Client: The target is a helix-turn-helix protein from Labrenzia sp. THAF35: MEWHERLERKRLEKGISGAELGRLSGIKYDNVMKYLRGKVEKPRGDTLSRLASALGTTEKFLLYGDIEQTNGAATVNYDRATAAEFIKTSSQAYDQKVYNEAFDLTLELQKTFAKESLVGREDFQKALLLIYEAKLKNRT

The starting nanobody, numbered sequentially along its chain, is: EVQLVESGGGQVETGGSLRLSCQASGSILSLEMMAWFRQRPGKEREFVATIVIIANYPTYGSSVKGRFTISRDNAKSTVYLQMNSLKPEDTAVYYCYAYRPGSSSWGQGTQVTVSS

Structure prediction before any mutation:
């Protein structure tokens, strides 16, 4: 998988447009679109740092991706900060401790027991939200 | 440590049904997940189904989705696996598994045999 494909995947996971990515990264829209379309093989300067910061990921992930695969099946890796933004916009209340517990359990579910069921962003977010809401209600 | 006791295994004809039970020592509300795994003859142990206890949220392996249903009964501290439309390839030892951070437990397993 090329770096521009991981860039596009992260943009879609965050749920933002190319224009929004440009605003968040401080990169002109036309240049952002060149990166997303694979027109640039080697980004220059701090471009990767800006894109990674805007997407809540790392330069290392954009350049190299995840090095771990399971029997030819790829799993989508979500970072804690990116998934927290989804919960903040999808739930009536945000509690950091409850979120951390829900994220850890959802990640364990994906890695150990349900890799086949939680391979996509939408499936992971659905499970995370359900677990978060349940834990939130039992913590009040 | 949580103790797990499976029951409900046995022999059944193709197309038949069985319900497995896994009773946990103490309340299952103290657990994050319970699950079923199986080991078919000559194969490695494989995932069958899980349930996230607090959310009552099930997930399934692709080979059993639509045929098997995992459920819980908190009052009985028990998780069930309803197995419908059984096939000879479902023949395996079925293991109950329980997880919480820092601790996990396996049952002894129960044999399920599906005859043609």
């Amino acid at each position: 998988m090329e770096w521009h494909e991981r860039l596009e995947r992260k943009r879609l996971e965050k749920g933002i447009s190319g224009a929004e990515l440009g605003r968040l990264s401080g990169i002109k829209y036309d240049n952002v679109m060149k990166y997303l379309r694979g027109k640039v093989e080697k980004p220059r300067g701090d471009t990767l740092s800006r894109l990674a910061s805007a997407l809540g990921t790392t330069e290392k992930f954009l350049l190299y991706g995840d090095i771990e695969q399971t029997n030819g099946a790829a799993t989508v890796n979500y970072d804690r900060a990116t998934a927290a933004e989804f919960i903040k916009t999808s739930s009536q209340a945000y509690d950091q401790k409850v979120y951390n517990e829900a994220f850890d359990l959802t990640l364990e579910l994906q890695k150990t027991f349900a890799k086949e069921s939680l391979v996509g962003r939408e499936d992971f977010q659905k499970a995370l939200l359900l677990i978060y809401e349940a834990k939130l209600k039992n913590r009040t | 440590e949580v103790q797990l006791v499976e029951s409900g295994g046995g022999q059944v004809e193709t197309g038949g049904s069985l319900r497995l039970s896994c009773q946990a020592s103490g309340s299952i509300l103290s657990l994050e997940m319970m699950a079923w795994f199986r080991q078919r003859p000559g194969k490695e142990r494989e995932f069958v189904a899980t349930i996230v206890i607090i959310a009552n949220y099930p997930t399934y392996g692709s080979s059993v989705k639509g045929r098997f249903t995992i459920s819980r009964d908190n009052a009985k501290s028990t998780v069930y696996l309803q197995m419908n439309s059984l096939k000879p390839e479902d023949t395996a030892v079925y293991y109950c598994y329980a997880y919480r951070p820092g601790s996990s437990s396996w049952g002894q397993g129960t044999q399920v045999t599906v005859s043609s």

Consultant: The structures and effects we discuss are a structural model's predictions, plausible but untested by experiment.

Client: What comes of mutating the binder's threonine 59 to proline, in CDR2?

Consultant: It is predicted to destabilize the complex. Thr59 rests against the target's Ala114 and Ser117, whereas the mutant has no reliable placement. Proline restricts the backbone and removes an amide hydrogen, which may distort this strand.

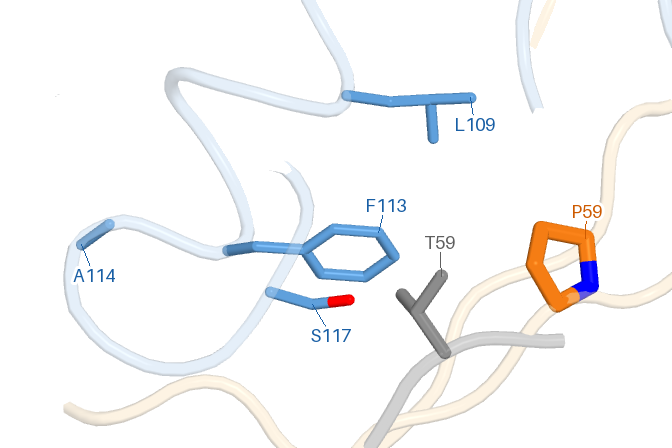
Threonine 59 to proline, with the old side chain gray, the new one orange, and target Leu109, Phe113, Ala114 and Ser117 blue. Only one of the repeated predictions is pictured each time, with dashes for its possible hydrogen bonds; some don't hold up in repeat predictions, and the text doesn't count them.

Client: How about alanine 55 to glycine in CDR2, with tyrosine 99 to phenylalanine in CDR3?

Consultant: The pair is expected to destabilize the complex. Ala55 only grazes target Leu130, Ile131 and Ala134, while Tyr99 lies against target Glu108. The new contacts are uncertain, so a looser loop or the missing hydroxyl could be responsible.

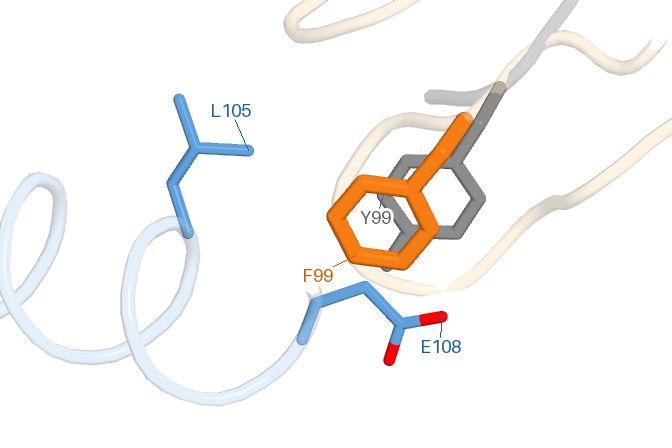
Tyrosine 99 to phenylalanine, beside target Leu105 and Glu108.

Client: And valine 52 to leucine, in CDR2?

Consultant: The prediction is a strong destabilization. Val52 sits against the target's hydrophobic Leu109 and Ile131, and no convincing arrangement emerges with leucine. Both side chains are nonpolar, so the trouble is probably leucine's extra length or different branching.

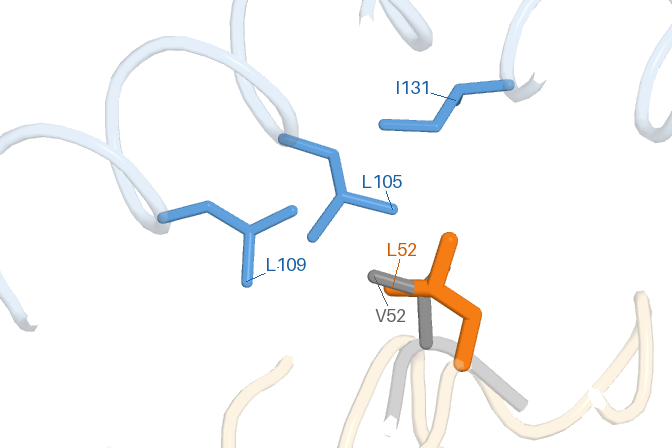
Valine 52 to leucine, with target Leu105, Leu109 and Ile131.

Client: What about methionine 33 to lysine in CDR1, plus alanine 55 to leucine?

Consultant: Together they are predicted to destabilize the complex greatly. Met33 covers target Leu105, Leu109 and Phe113. The mutant cannot be placed with confidence, but lysine would bring a charge into that oily patch, and leucine might crowd the target helix near Ile131. Neither effect is isolated.

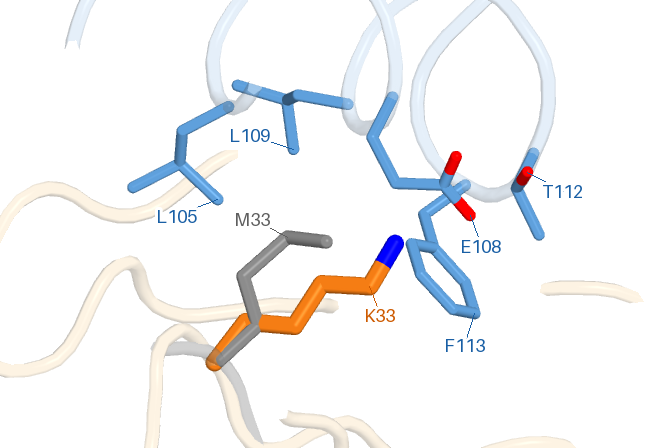
Methionine 33 to lysine, overlaid on the parent's pose, with target Leu105, Leu109 and Phe113.

Client: What follows from glutamate 32 to glutamine in CDR1, with tyrosine 97 to histidine in CDR3?

Consultant: This mutant is predicted to stabilize the complex and becomes the parent sequence. Gln32 keeps the contact with target Leu105 but gives up a salt bridge to target Lys135. His97 touches target Phe113, as the tyrosine does, and the binder's Tyr99 now reaches Phe113 too. The smaller histidine may let the rings settle together, though either mutation could supply the gain.

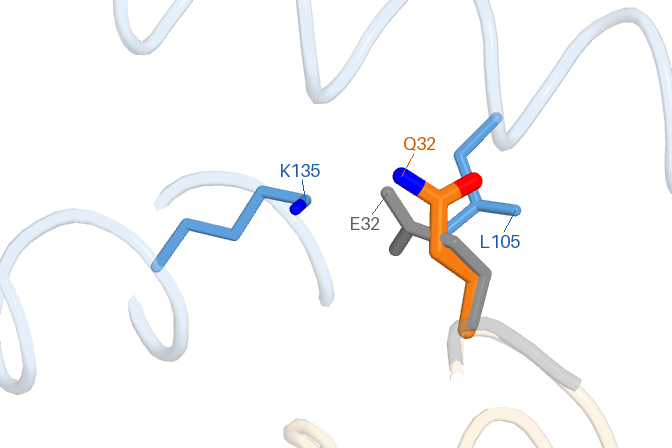
Glutamate 32 to glutamine, near target Leu105 and Lys135.

Client: From that parent, how does tyrosine 57 to asparagine in CDR2 fare alongside tyrosine 99 to histidine?

Consultant: A large destabilization is expected. In the parent, Tyr57 spans target Leu109, Ala127 and Leu130, and Tyr99 meets target Glu108 and Phe113. Smaller, more polar residues presumably cover these surfaces poorly, but there is no dependable structure to show which loss matters.

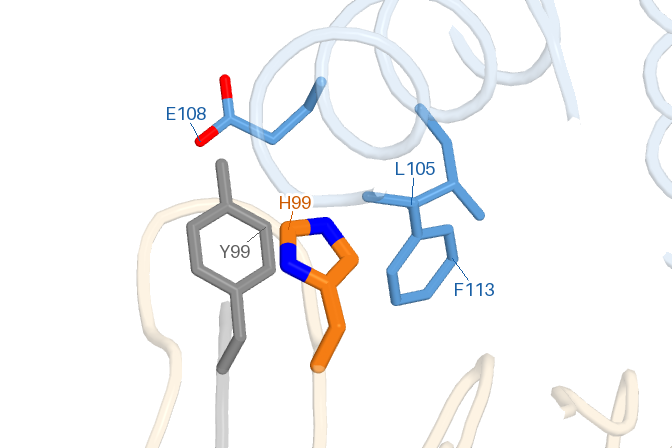
Tyrosine 99 to histidine, with target Leu105, Glu108 and Phe113.

Client: What does isoleucine 54 to glutamate do, in CDR2?

Consultant: Predicted stability is about the same, so the parent sequence stays. Ile54 leans on target Ala134, Lys135 and Asn138. Glutamate loses Ala134 but adds a salt bridge to Lys135 and a hydrogen bond to Asn138. These polar gains may only repay the lost packing and the cost of shedding water.

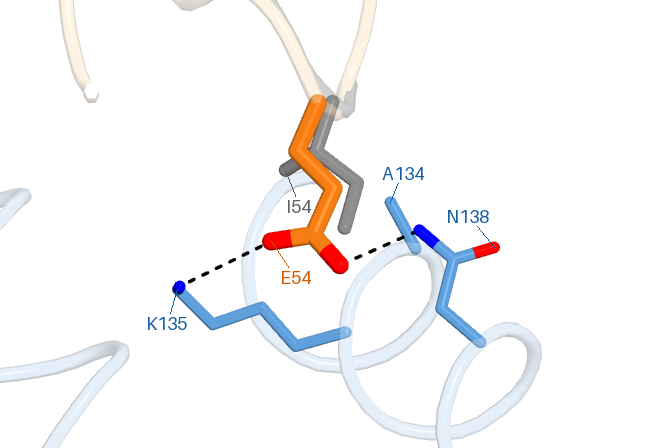
Isoleucine 54 to glutamate, beside target Ala134, Lys135 and Asn138.

Client: And alanine 35 to valine in CDR1, with tyrosine 99 to tryptophan?

Consultant: That combination is predicted to destabilize the complex severely. The binder's Ala35 and Tyr99 both touch target Phe113. Both replacements are larger and could overcrowd that ring, although the mutant's geometry is too uncertain to tell.

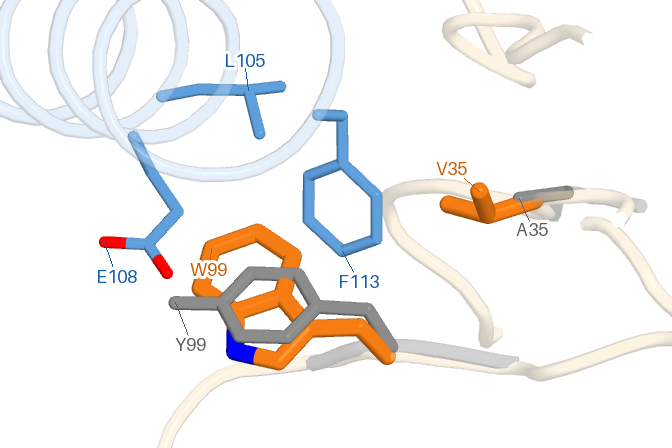
Alanine 35 to valine and tyrosine 99 to tryptophan, overlaid on the parent's pose, with target Leu105, Glu108 and Phe113.

Client: What about isoleucine 54 to valine together with histidine 97 to tyrosine?

Consultant: The modelled complex is strongly destabilized. Val54 keeps isoleucine's partners, but Tyr97 leaves target Phe113 and hydrogen bonds to target Glu108. Elsewhere, the binder's Met33, Thr59 and Tyr99 lose touch with the target's Leu105, Ala114 and Phe113, respectively. This suggests that the larger ring at 97 disturbs the surrounding fit.

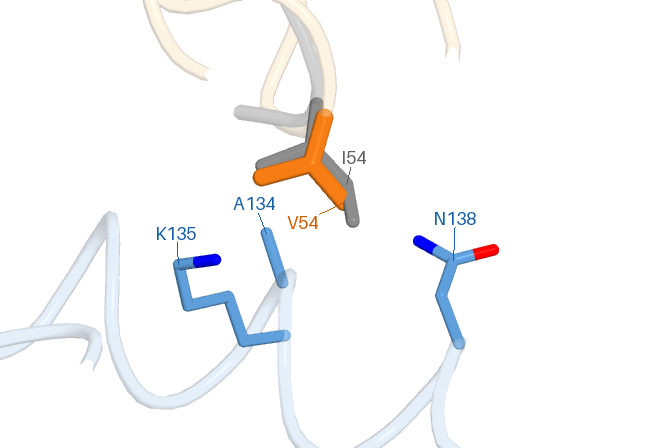
Isoleucine 54 to valine, with target Ala134, Lys135 and Asn138.

Client: How does tyrosine 99 to tryptophan behave alone?

Consultant: It leaves computed stability essentially unchanged and is not kept. Tryptophan retains target Glu108 and Phe113 and adds Leu105, without evident benefit. Since it is tolerated alone, the earlier pair's loss points to valine at 35, either by itself or combined with tryptophan.

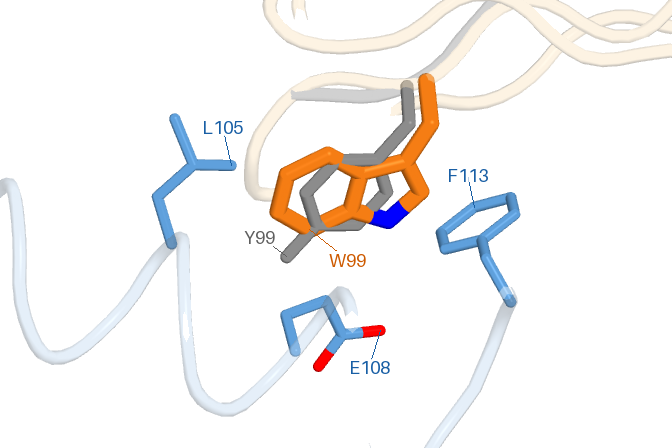
Tyrosine 99 to tryptophan, near target Leu105, Glu108 and Phe113.

Client: What happens with serine 104 to arginine, in CDR3?

Consultant: This is predicted to stabilize the complex, and it joins the parent sequence. Serine makes no lasting contact with the target, while arginine forms a salt bridge with target Glu108. Its long, positively charged side chain apparently spans a gap that serine cannot.

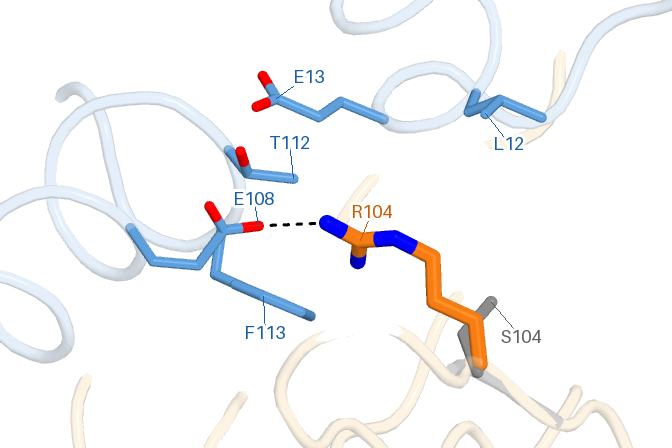
Serine 104 to arginine, with the old binder overlaid on the new pose, near target Glu13, Glu108, Thr112 and Phe113.

Client: And isoleucine 54 to asparagine with histidine 97 to alanine?

Consultant: These are expected to destabilize the complex greatly. The parent's Ile54 meets target Ala134, Lys135 and Asn138, and His97 meets target Phe113, but the mutant has no trustworthy pose. Because position 54 accepts polar glutamate, I suspect a gap left by alanine beside Phe113, though the pair cannot establish that.

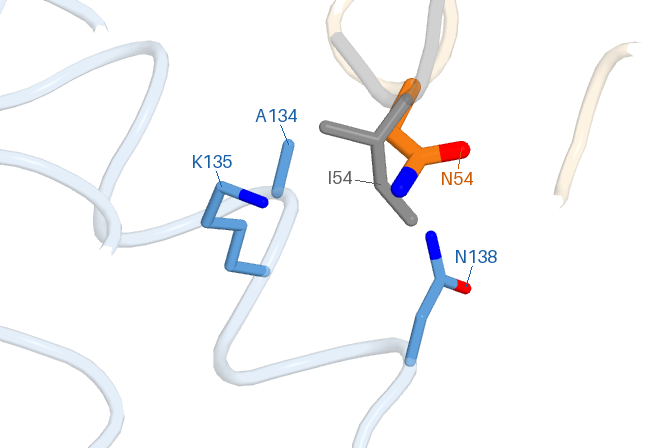
Isoleucine 54 to asparagine, beside target Ala134, Lys135 and Asn138.

Client: What is the effect of arginine 104 to tyrosine?

Consultant: The mutation is predicted to destabilize the complex, so arginine stays. Tyrosine lies against target Glu108 and hydrogen bonds to it, but the salt bridge is gone, as is a backbone hydrogen bond between binder Tyr60 and target Ser117. Charge seems to matter more here than contact alone.

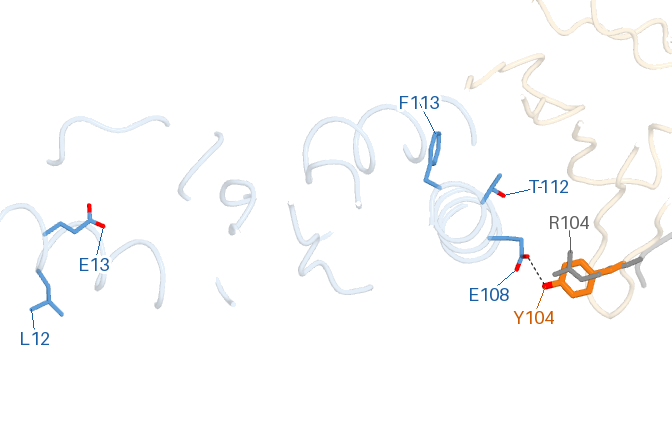
Arginine 104 to tyrosine, with target Glu13, Glu108, Thr112 and Phe113.

Client: What about isoleucine 54 to valine by itself?

Consultant: The prediction is neutral, and the parent is retained. Valine holds target Ala134 and Lys135 but loses Asn138, while binder Val52 picks up target Leu109. Although the parent now differs, this supports tyrosine at 97 as the main problem in the earlier pairing with valine.

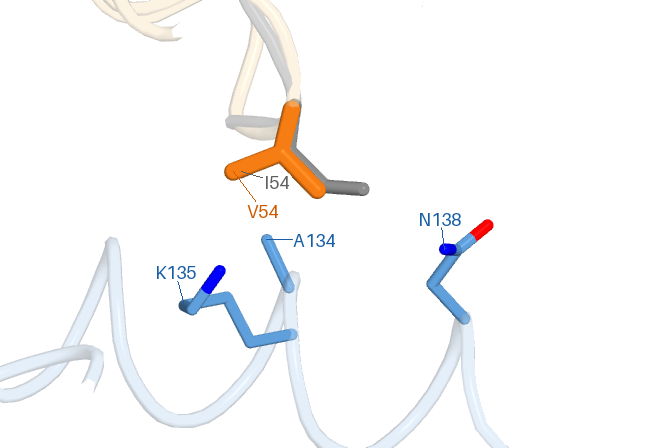
Isoleucine 54 to valine, near target Ala134, Lys135 and Asn138.

Client: How does glutamine 32 to aspartate fare?

Consultant: It is predicted to stabilize the complex and is carried into the parent sequence. Both residues touch target Leu105, and aspartate shows no salt bridge to target Lys135, so the contacts do not explain the gain. A shorter side chain or longer-range attraction to that lysine might help.

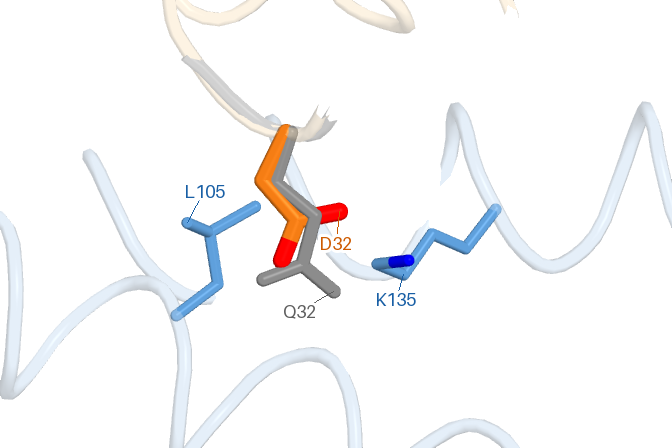
Glutamine 32 to aspartate, with target Leu105 and Lys135.

Client: And alanine 55 to glutamine with arginine 104 to glycine?

Consultant: A sharp destabilization is predicted. In this parent, Ala55 nestles against target Ile131 and Arg104 pairs with target Glu108. The mutant's position is unresolved, but glycine cannot make that salt bridge, and glutamine may be too bulky or polar beside Ile131.

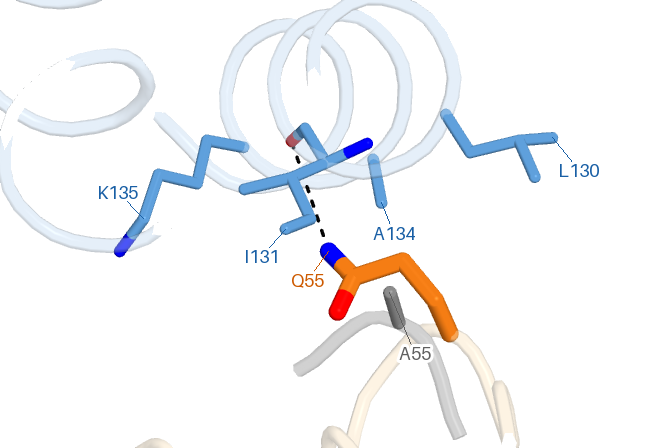
Alanine 55 to glutamine, beside target Leu130, Ile131, Ala134 and Lys135.

Client: What does isoleucine 54 to valine do now that the binder carries Asp32?

Consultant: Modelled stability hardly moves, so isoleucine remains. Valine touches the same target residues, Ala134, Lys135 and Asn138, suggesting that isoleucine's extra carbon contributes little.

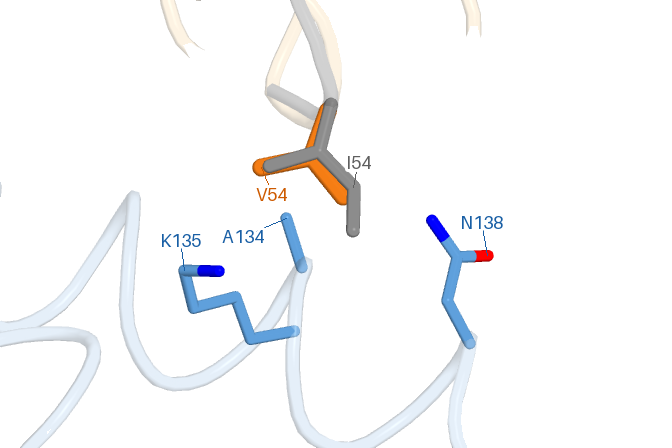
Isoleucine 54 to valine, alongside target Ala134, Lys135 and Asn138.

Client: Which design comes out best overall?

Consultant: The current parent sequence does: EVQLVESGGGQVETGGSLRLSCQASGSILSLDMMAWFRQRPGKEREFVATIVIIANYPTYGSSVKGRFTISRDNAKSTVYLQMNSLKPEDTAVYYCHAYRPGSRSWGQGTQVTVSS

Relative to the start, it carries glutamate 32 to aspartate, tyrosine 97 to histidine and serine 104 to arginine. Together these are predicted to stabilize the complex substantially, with moderate confidence in the modelled interface.

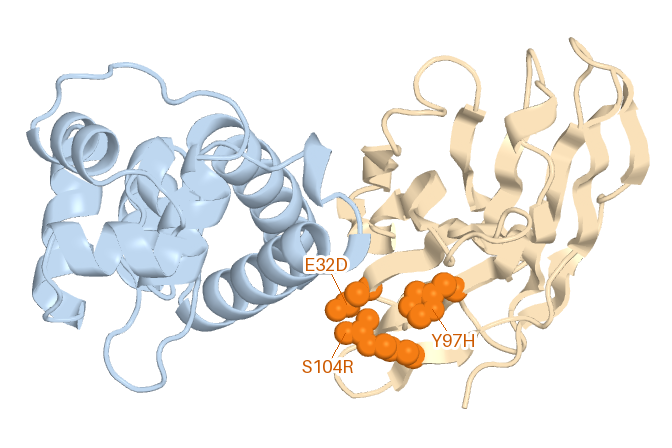
The whole final complex, with the target pale blue, the binder pale orange and side chains that differ from the start as orange spheres.

Client: So what does this target want from a binder?

Consultant: The predictions favor a closely fitted, largely nonpolar surface around target Phe113, built from the binder's Met33, Ala35, Thr50, His97 and Tyr99 and its framework residues Phe37 and Phe47. Histidine appears preferable at 97, and either tyrosine or tryptophan serves at 99. The binder's Met33, Val52, Ala55 and Tyr57 extend that cover over the target's Leu105, Leu109, Leu130 and Ile131.

Around this core, they favor a long, positive side chain at binder position 104 for target Glu108, and aspartate over glutamine at 32, while binder Ser62 hydrogen bonds to target Glu116. Binder position 54 is permissive, accepting isoleucine, valine or glutamate.

They disfavor leucine at 52, proline at 59 and tyrosine in place of Arg104. Less certainly, since the evidence comes from paired mutations, they also argue against lysine at 33, extra bulk at 35 or 55, alanine or tyrosine at 97, and smaller polar residues at 57 and 99.